# Side-chain changes in a minibinder against a Lactobacillus gasseri alpha/beta hydrolase

The binder covers an exposed strand of an alpha/beta hydrolase from Lactobacillus gasseri, together with the neighbouring helices and loops. The fourth strand of this 71-residue minibinder pairs with the target strand, while its helix lies against the adjacent helical surface.

Target sequence: MKTTTIKKLPQINKVVSIAGHYNGYLGEEAGQKAKIKNKETGQPDIYSDGFKQLLPLRMHYPRQIEVLNIYGNKEDGSKSDGSVSVASAQSYKYLINGRAKSYHEVEIKGKNAQHSKLHENEEVDHLLIDLFMEIKIKNIDK

Starting binder sequence: MTLELRRLRSFRRRGRRPEAVEARMDPGERITIINLSVATDDDDLRGVLVIIPDDMDADDLVDRLLRRLDR

Backbone model:
């Protein structure tokens, strides 16, 4: 008899978002034009259709997750990484709605902050490695 | 909220079991989720989910991280 193994989700302690276009991309109305109207909550003044569909997270975001939100600013006047505006990435805060265990933002600046280069950015590498090493240390102390 | 997880790839590293797991958020959202986790002797997986747009090179990101962690 053949047993079927159900795919098992790992236990997740941390979420890192990189270049998250939660309120859309540049070229879309909200992704291009929206501003964060309340910096404390992260609420944008314009909602994309995708952002509206994500709003239920405000009631359900897991309380055990530590969140690190990483996004780029090329410093070329666009306040974006060339594809995702700073505001679109920052609107993730509103979806979290203060429910996560912690929330921090990191803005990567300059020409190495462009969308296509964020995955190879050394500052981003260091942040991810530090988070992974923190998990490794906690597993040893267990 | 409905989250469907799919394994993007499986790789092995010196007795650890890091996994990359694809998830999508319905509808109209395309993301890649990378699970950087370490299996313990108690079969307890703890990890970091890394959420990136699907137009970002997830393979290069994972390869870079594994090289730095595999010292």
């Amino acid at each position: 008899m053949k047993t079927t193994t159900i795919k098992k989700l790992p236990q997740i302690n941390k979420v890192v978002s990189i270049a998250g276009h939660y309120n859309g991309y540049l070229g879309e109305e909200a992704g291009q034009k929206a501003k964060i109207k309340n910096k404390e909550t992260g609420q944008p003044d314009i909602y994309s259709d995708g952002f509206k569909q994500l709003l239920p997270l405000r009631m359900h975001y897991p309380r055990q997750i530590e969140v690190l939100n990483i996004y780029g600013n090329k410093e070329d006047g666009s306040k974006s990484d060339g594809s995702v505006s700073v505001a679109s990435a920052q609107s993730y805060k509103y979806l979290i709605n203060g429910r996560a265990k912690s929330y921090h933002e990191v803005e990567i600046k300059g020409k190495n902050a462009q969308h296509s280069k964020l995955h190879e950015n050394e500052e981003v590498d260091h942040l991810l490695i530090d988070l992974f090493m923190e998990i490794k240390i906690k597993n040893i102390d267990k | 909220m409905t989250l469907e997880l799919r394994r993007l790839r499986s790789f092995r590293r010196r007795g650890r079991r890091p996994e990359a797991v694809e998830a999508r958020m319905d509808p109209g959202e395309r993301i890649t989720i990378i699970n950087l986790s370490v299996a313990t002797d108690d079969d307890d997986l703890r990890g970091v989910l890394v959420i990136i747009p699907d137009d970002m090179d997830a393979d290069d990101l994972v390869d870079r991280l594994l090289r730095r962690l595999d010292r």

Every structure and every effect on binding described here is a model's prediction, presumably a reasonable one, and none has been measured. Each design is made from, and compared with, the best one so far, called the incumbent.

## Design 1: L49->F

Binder L49, in the pairing strand, touches target I12 and forms backbone hydrogen bonds with target K14 and V16. With phenylalanine here, predicted binding is essentially unchanged. F49 makes the same contacts, so the ring seems to add little, and the incumbent stays.

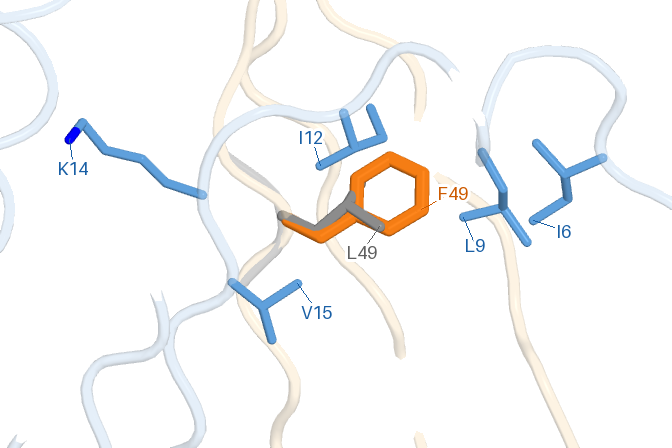
L49->F, with the old side chain gray, the new one orange, and target residues including I12, K14 and V15 blue. Throughout, dashed lines are the polar contacts of just the one model drawn; the discussion ignores those that don't recur across predictions.

## Design 2: V48->A

Alanine shortens binder V48, which rests against target K14, V16 and I135. Predicted affinity stays about level, and the change is dropped. A48 touches target K14 and L131, suggesting that this strand position tolerates a smaller side chain.

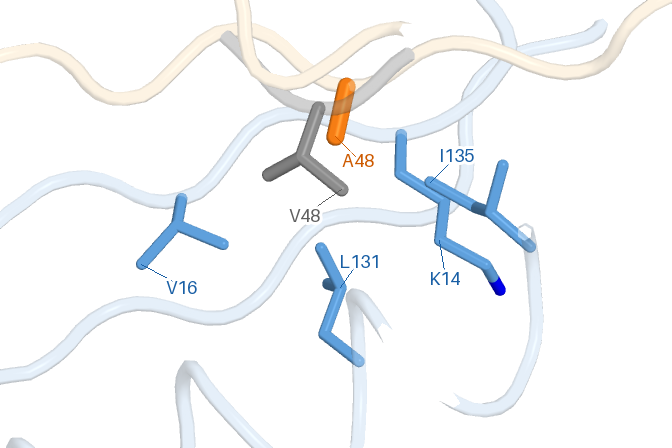
V48->A beside target K14, V16, L131 and I135.

## Design 3: V50->I

Binder V50, also in the pairing strand, contacts target I18. Isoleucine is predicted to improve binding and is carried forward. I50 reaches target V16 as well as I18, so its extra carbon probably fills hydrophobic space.

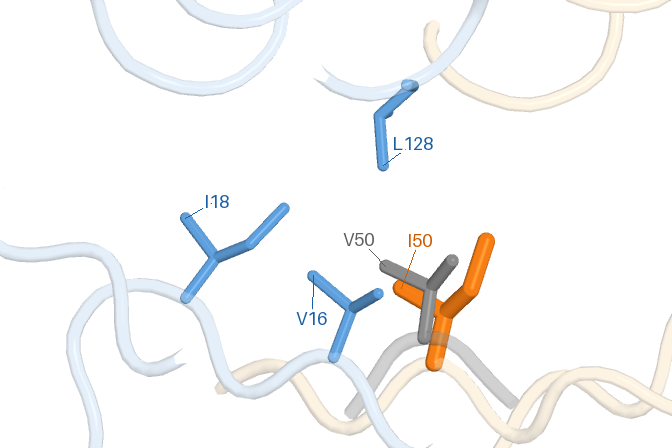
V50->I with target V16, I18 and L128.

## Design 4: I50->T + L61->S

Small polar residues replace binder I50, against target V16 and I18, and the binder helix's L61, against target H119. Predicted affinity decreases sharply, and the incumbent stands. No reliable bound arrangement emerges. Loss of hydrophobic packing is a plausible cause, though the two changes cannot be separated.

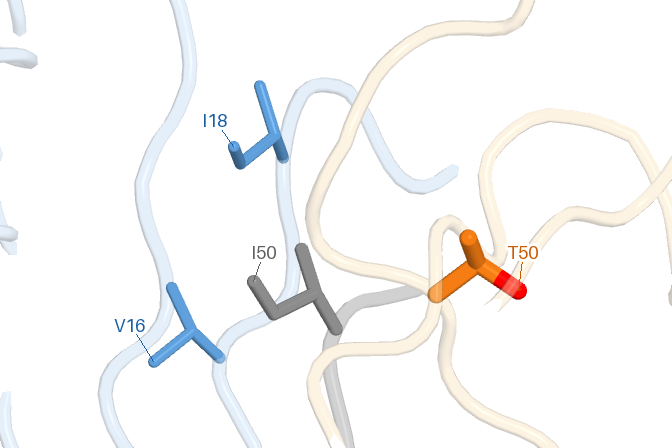
I50->T near target V16 and I18.

## Design 5: R16->Y + T40->V

Binder loop residue R16 has no stable contact, and T40, in the third strand, only grazes target N139. The pair is expected to help and is kept. Y16 lies against target K136, V40 against N139, and binder R46 gains target I135. Removing a positive charge near a lysine could contribute, as could closer packing by valine.

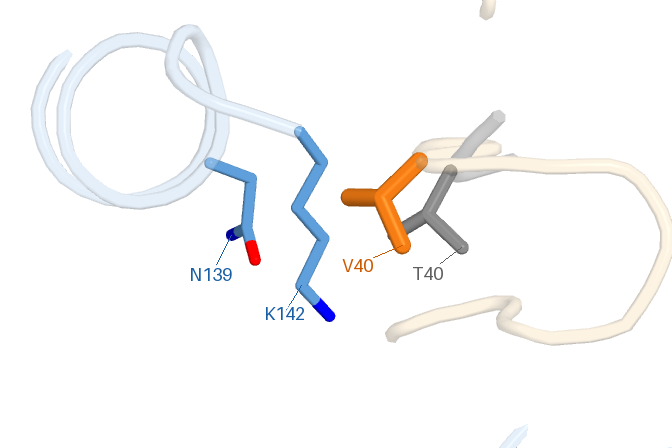
T40->V beside target N139 and K142.

## Design 6: I50->V + I51->W

In the incumbent, binder I50 touches target F132, while I51 touches target V15 and pairs with the backbone of V16 and I18. Predicted binding is greatly reduced, and both changes are discarded. The binder cannot be placed with confidence. Because valine at 50 was compatible with the starting complex, the bulky tryptophan is the likelier cause, perhaps by disrupting strand pairing.

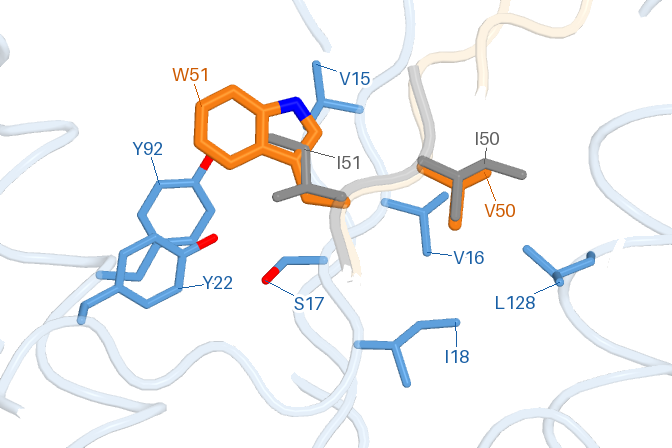
I50->V + I51->W among target residues including V15, I18, Y22 and Y92.

## Design 7: E29->R + I51->L

Binder loop residue E29 hydrogen-bonds to target H21 but sits near the like-charged target E28; binder I51 rests on target V15. Predicted affinity increases, giving a new incumbent. R29 contacts target L54, L51 preserves the strand contacts, and binder R30 gains a backbone hydrogen bond to target H21. Relief of charge repulsion may explain the gain, although neither change is tested alone.

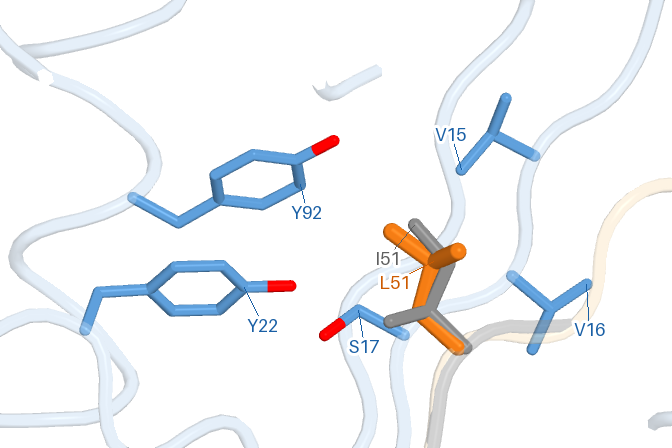
I51->L with target V15, V16, S17, Y22 and Y92.

## Design 8: V21->Y + P27->N

Neither binder V21, in the second strand, nor P27, in the following loop, contacts the target consistently. Together these changes are expected to hurt, and they are not kept. Y21 finds no partner, N27 brushes target G50 and Q53, and binder R30 loses its bond to target H21. Removing proline may loosen the loop.

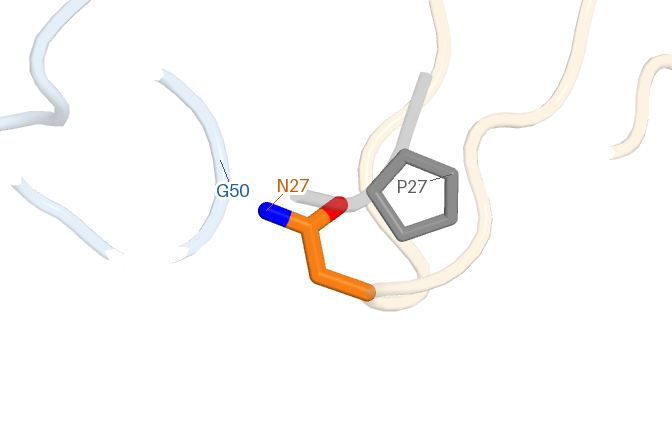
P27->N near target G50, with the old binder overlaid on the new pose.

## Design 9: G47->A

Binder G47, in the pairing strand, shares a backbone hydrogen bond with target Q11. Alanine leaves predicted binding about the same, so the incumbent remains. A47 adds a backbone bond to target N13 and touches I12, apparently too little to matter alone.

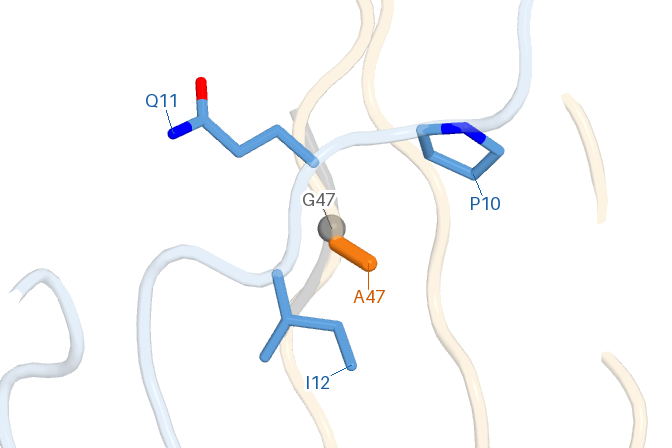
G47->A beside target P10, Q11 and I12.

## Design 10: G47->A + L51->I

Alanine again replaces binder G47, bonded to target Q11, while binder L51, against target V15, reverts to isoleucine. Predicted binding is improved, and both changes carry forward. A47 again adds target N13 and I12, and I51 keeps leucine's contacts. Since alanine alone was neutral, the gain seems to need isoleucine, whose branched side chain generally suits strands.

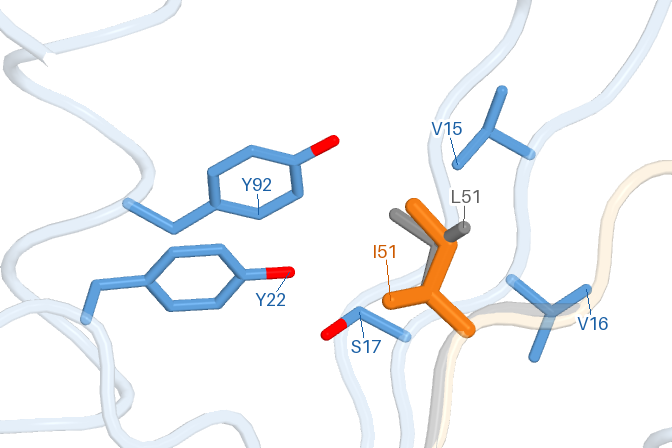
L51->I with target V15, V16, S17, Y22 and Y92.

## Design 11: P18->F + L36->V

Binder loop residue P18 has no lasting target contact; L36, in the third strand, touches target F132. The combination is predicted to impair binding and is set aside. F18 gains no partner and V36 retains F132, but binder R30 loses target H21, Y25 and E28. The effect may be indirect, as the local contacts do not explain it.

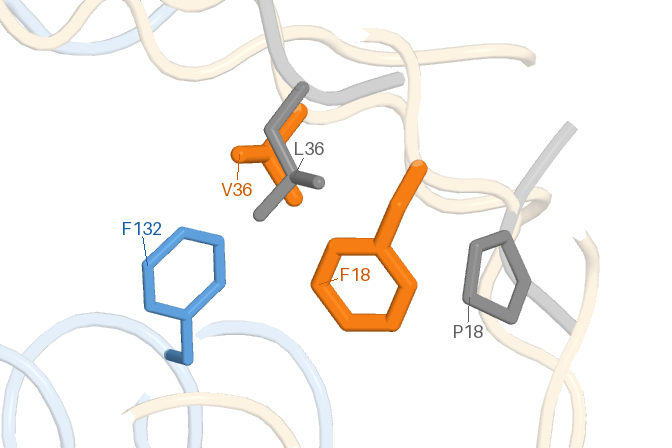
P18->F + L36->V, shown with target F132.

## Design 12: L45->R + V48->I

Along the pairing strand, binder L45 touches target P10, and V48 touches target K14, L131 and F132. Predicted affinity hardly moves, and neither change is adopted. R45 keeps P10 and forms a backbone bond with target Q11, while I48 adds target I135. Both positions appear permissive.

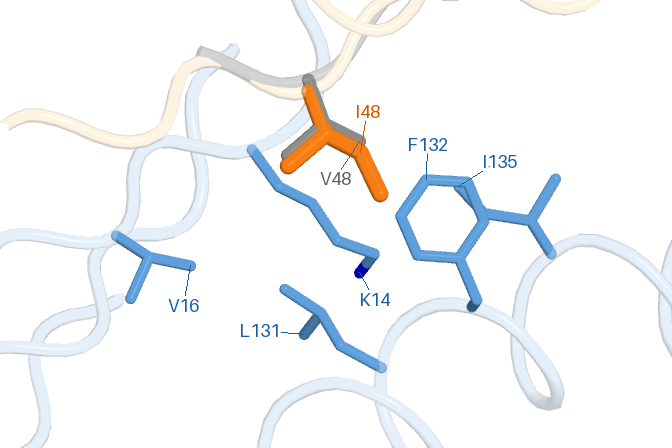
V48->I among target K14, V16, L131, F132 and I135.

## Design 13: D26->P + M56->L

Binder D26, in the second strand, lacks a steady partner, while loop residue M56 lies against target I18 and H119. Predicted affinity decreases, leaving the incumbent in place. P26 meets target G50, Q53 and L54; L56 trades target I18 for H115 and S116; and binder R30 loses target H21 and Y25. The new contacts may come at the expense of more useful ones.

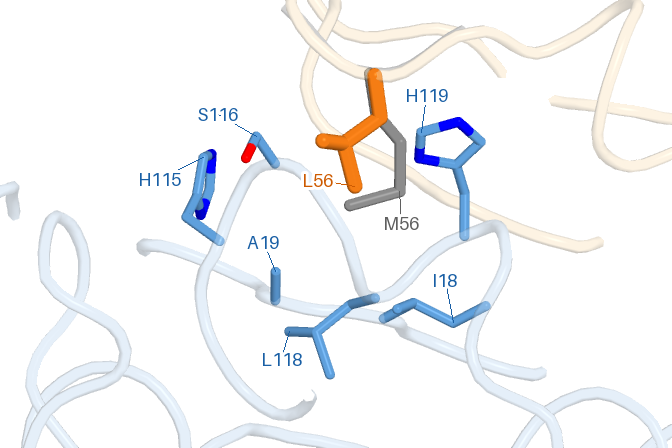
M56->L with target residues including I18, H115, S116 and H119.

## Design 14: R30->S + D60->A

Binder R30, in the third strand, has a backbone bond to target H21, rests on Y25 and forms a salt bridge with E28. Binder helix residue D60 hydrogen-bonds to target H119, close to the acidic E120. Replacing both is expected to hurt badly, and the design is dropped. S30 and A60 only skim H21 and H119, respectively. Losing either polar anchor could be responsible, and a new salt bridge from binder R29 to target E28 does not compensate.

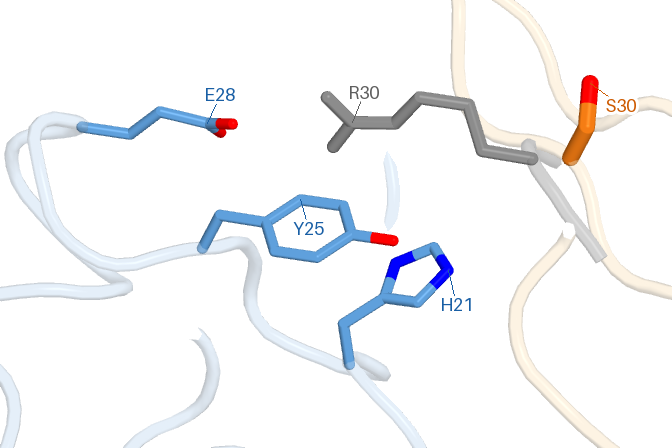
R30->S beside target H21, Y25 and E28.

## Design 15: P27->N

Binder P27, still without a stable contact, now changes alone. Predicted binding is strongly reduced, so proline stays. N27 hydrogen-bonds to the backbone of target G50 and touches Q53 and L54, but binder R30 loses target H21 and Y25, and binder Y16 loses target K136. Proline probably holds the loop in a shape that positions R30.

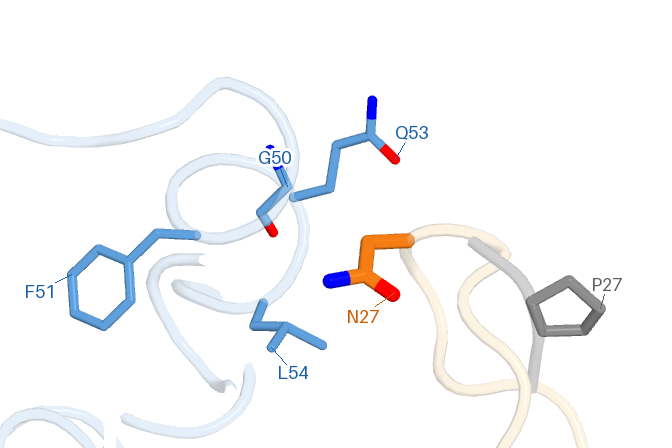
P27->N near target G50, F51, Q53 and L54, with the old binder overlaid on the new pose.

## Design 16: V21->Y + L36->V

This design changes binder V21, which has no regular target partner, and L36, which touches target F132. It is predicted to impair binding and is not retained. Y21 makes no steady contact and V36 keeps F132, while binder R30 loses target H21, Y25 and E28. An indirect shift in the binder is a possible cause.

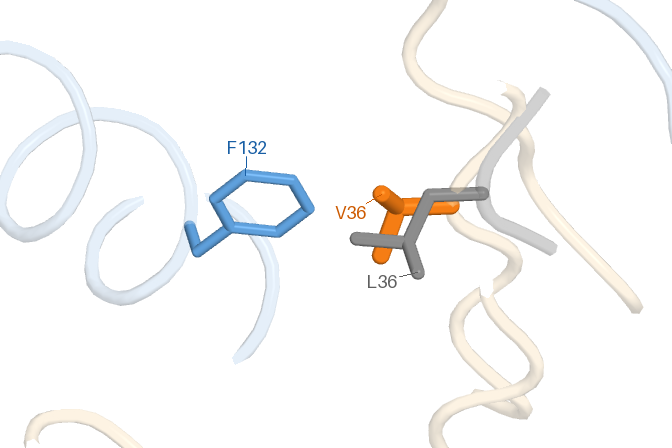
L36->V beside target F132.

## Design 17: L36->V

Binder L36, against target F132, becomes valine with no accompanying change. Predicted affinity increases, and this design becomes the incumbent. V36 still touches F132, and binder D41 gains a salt bridge with target K142. Valine's preference for strands may contribute. The result points to P18->F and V21->Y as the liabilities in designs 11 and 16, at least alongside V36.

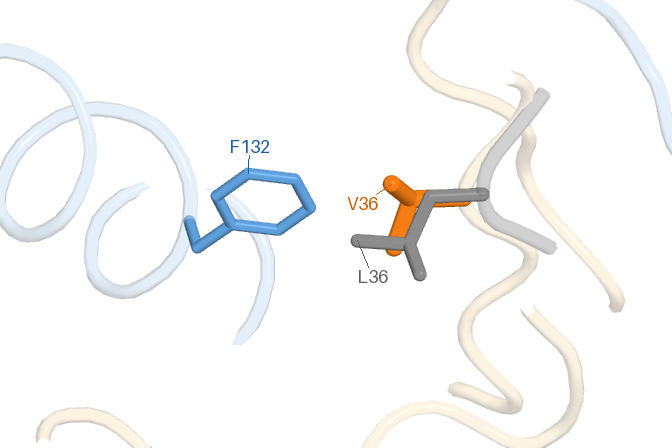
L36->V with target F132.

## The resulting binder

Design 17 is the best overall, with predicted binding much improved over the start. It carries R16->Y + E29->R + L36->V + T40->V + G47->A + V50->I.

Final binder sequence: MTLELRRLRSFRRRGYRPEAVEARMDPGRRITIINVSVAVDDDDLRAVLIIIPDDMDADDLVDRLLRRLDR

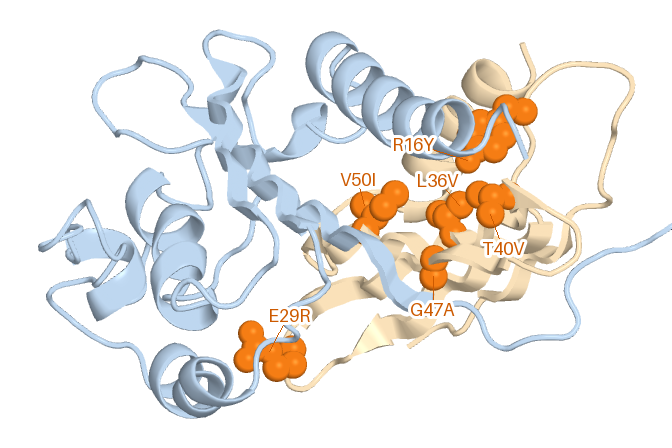
The final complex, with the target pale blue, the binder pale orange, and side chains that differ from the start as orange spheres.

## What this target wants from a binder

The predictions favor a binder strand, residues 45 to 51, that pairs with the target backbone from Q11 to I18. Isoleucine is preferred at binder positions 50 and 51, the latter alongside alanine at 47, while 45, 48 and 49 tolerate the substitutions tried. Target F132 is covered by hydrophobic binder residues V36, V38, V48, L65 and L69, with Y16 alongside. Tyrosine at 16 and valine at 40 are favored as a pair.

Around this core, the favored designs keep polar anchors: binder R30 against target H21, Y25 and E28, binder D60 against target H119, and binder R64 and R68 against target D125. They also have arginine at 29 and retain P18, V21, P27 and M56.

The predictions argue against small polar residues at 50 and 61 together, shortening 30 and 60 together, asparagine at 27, and probably bulky aromatics at 18, 21 or 51. New contacts around target G50 to L54 accompany lower predicted affinity when binder R30 loses its hold on target H21.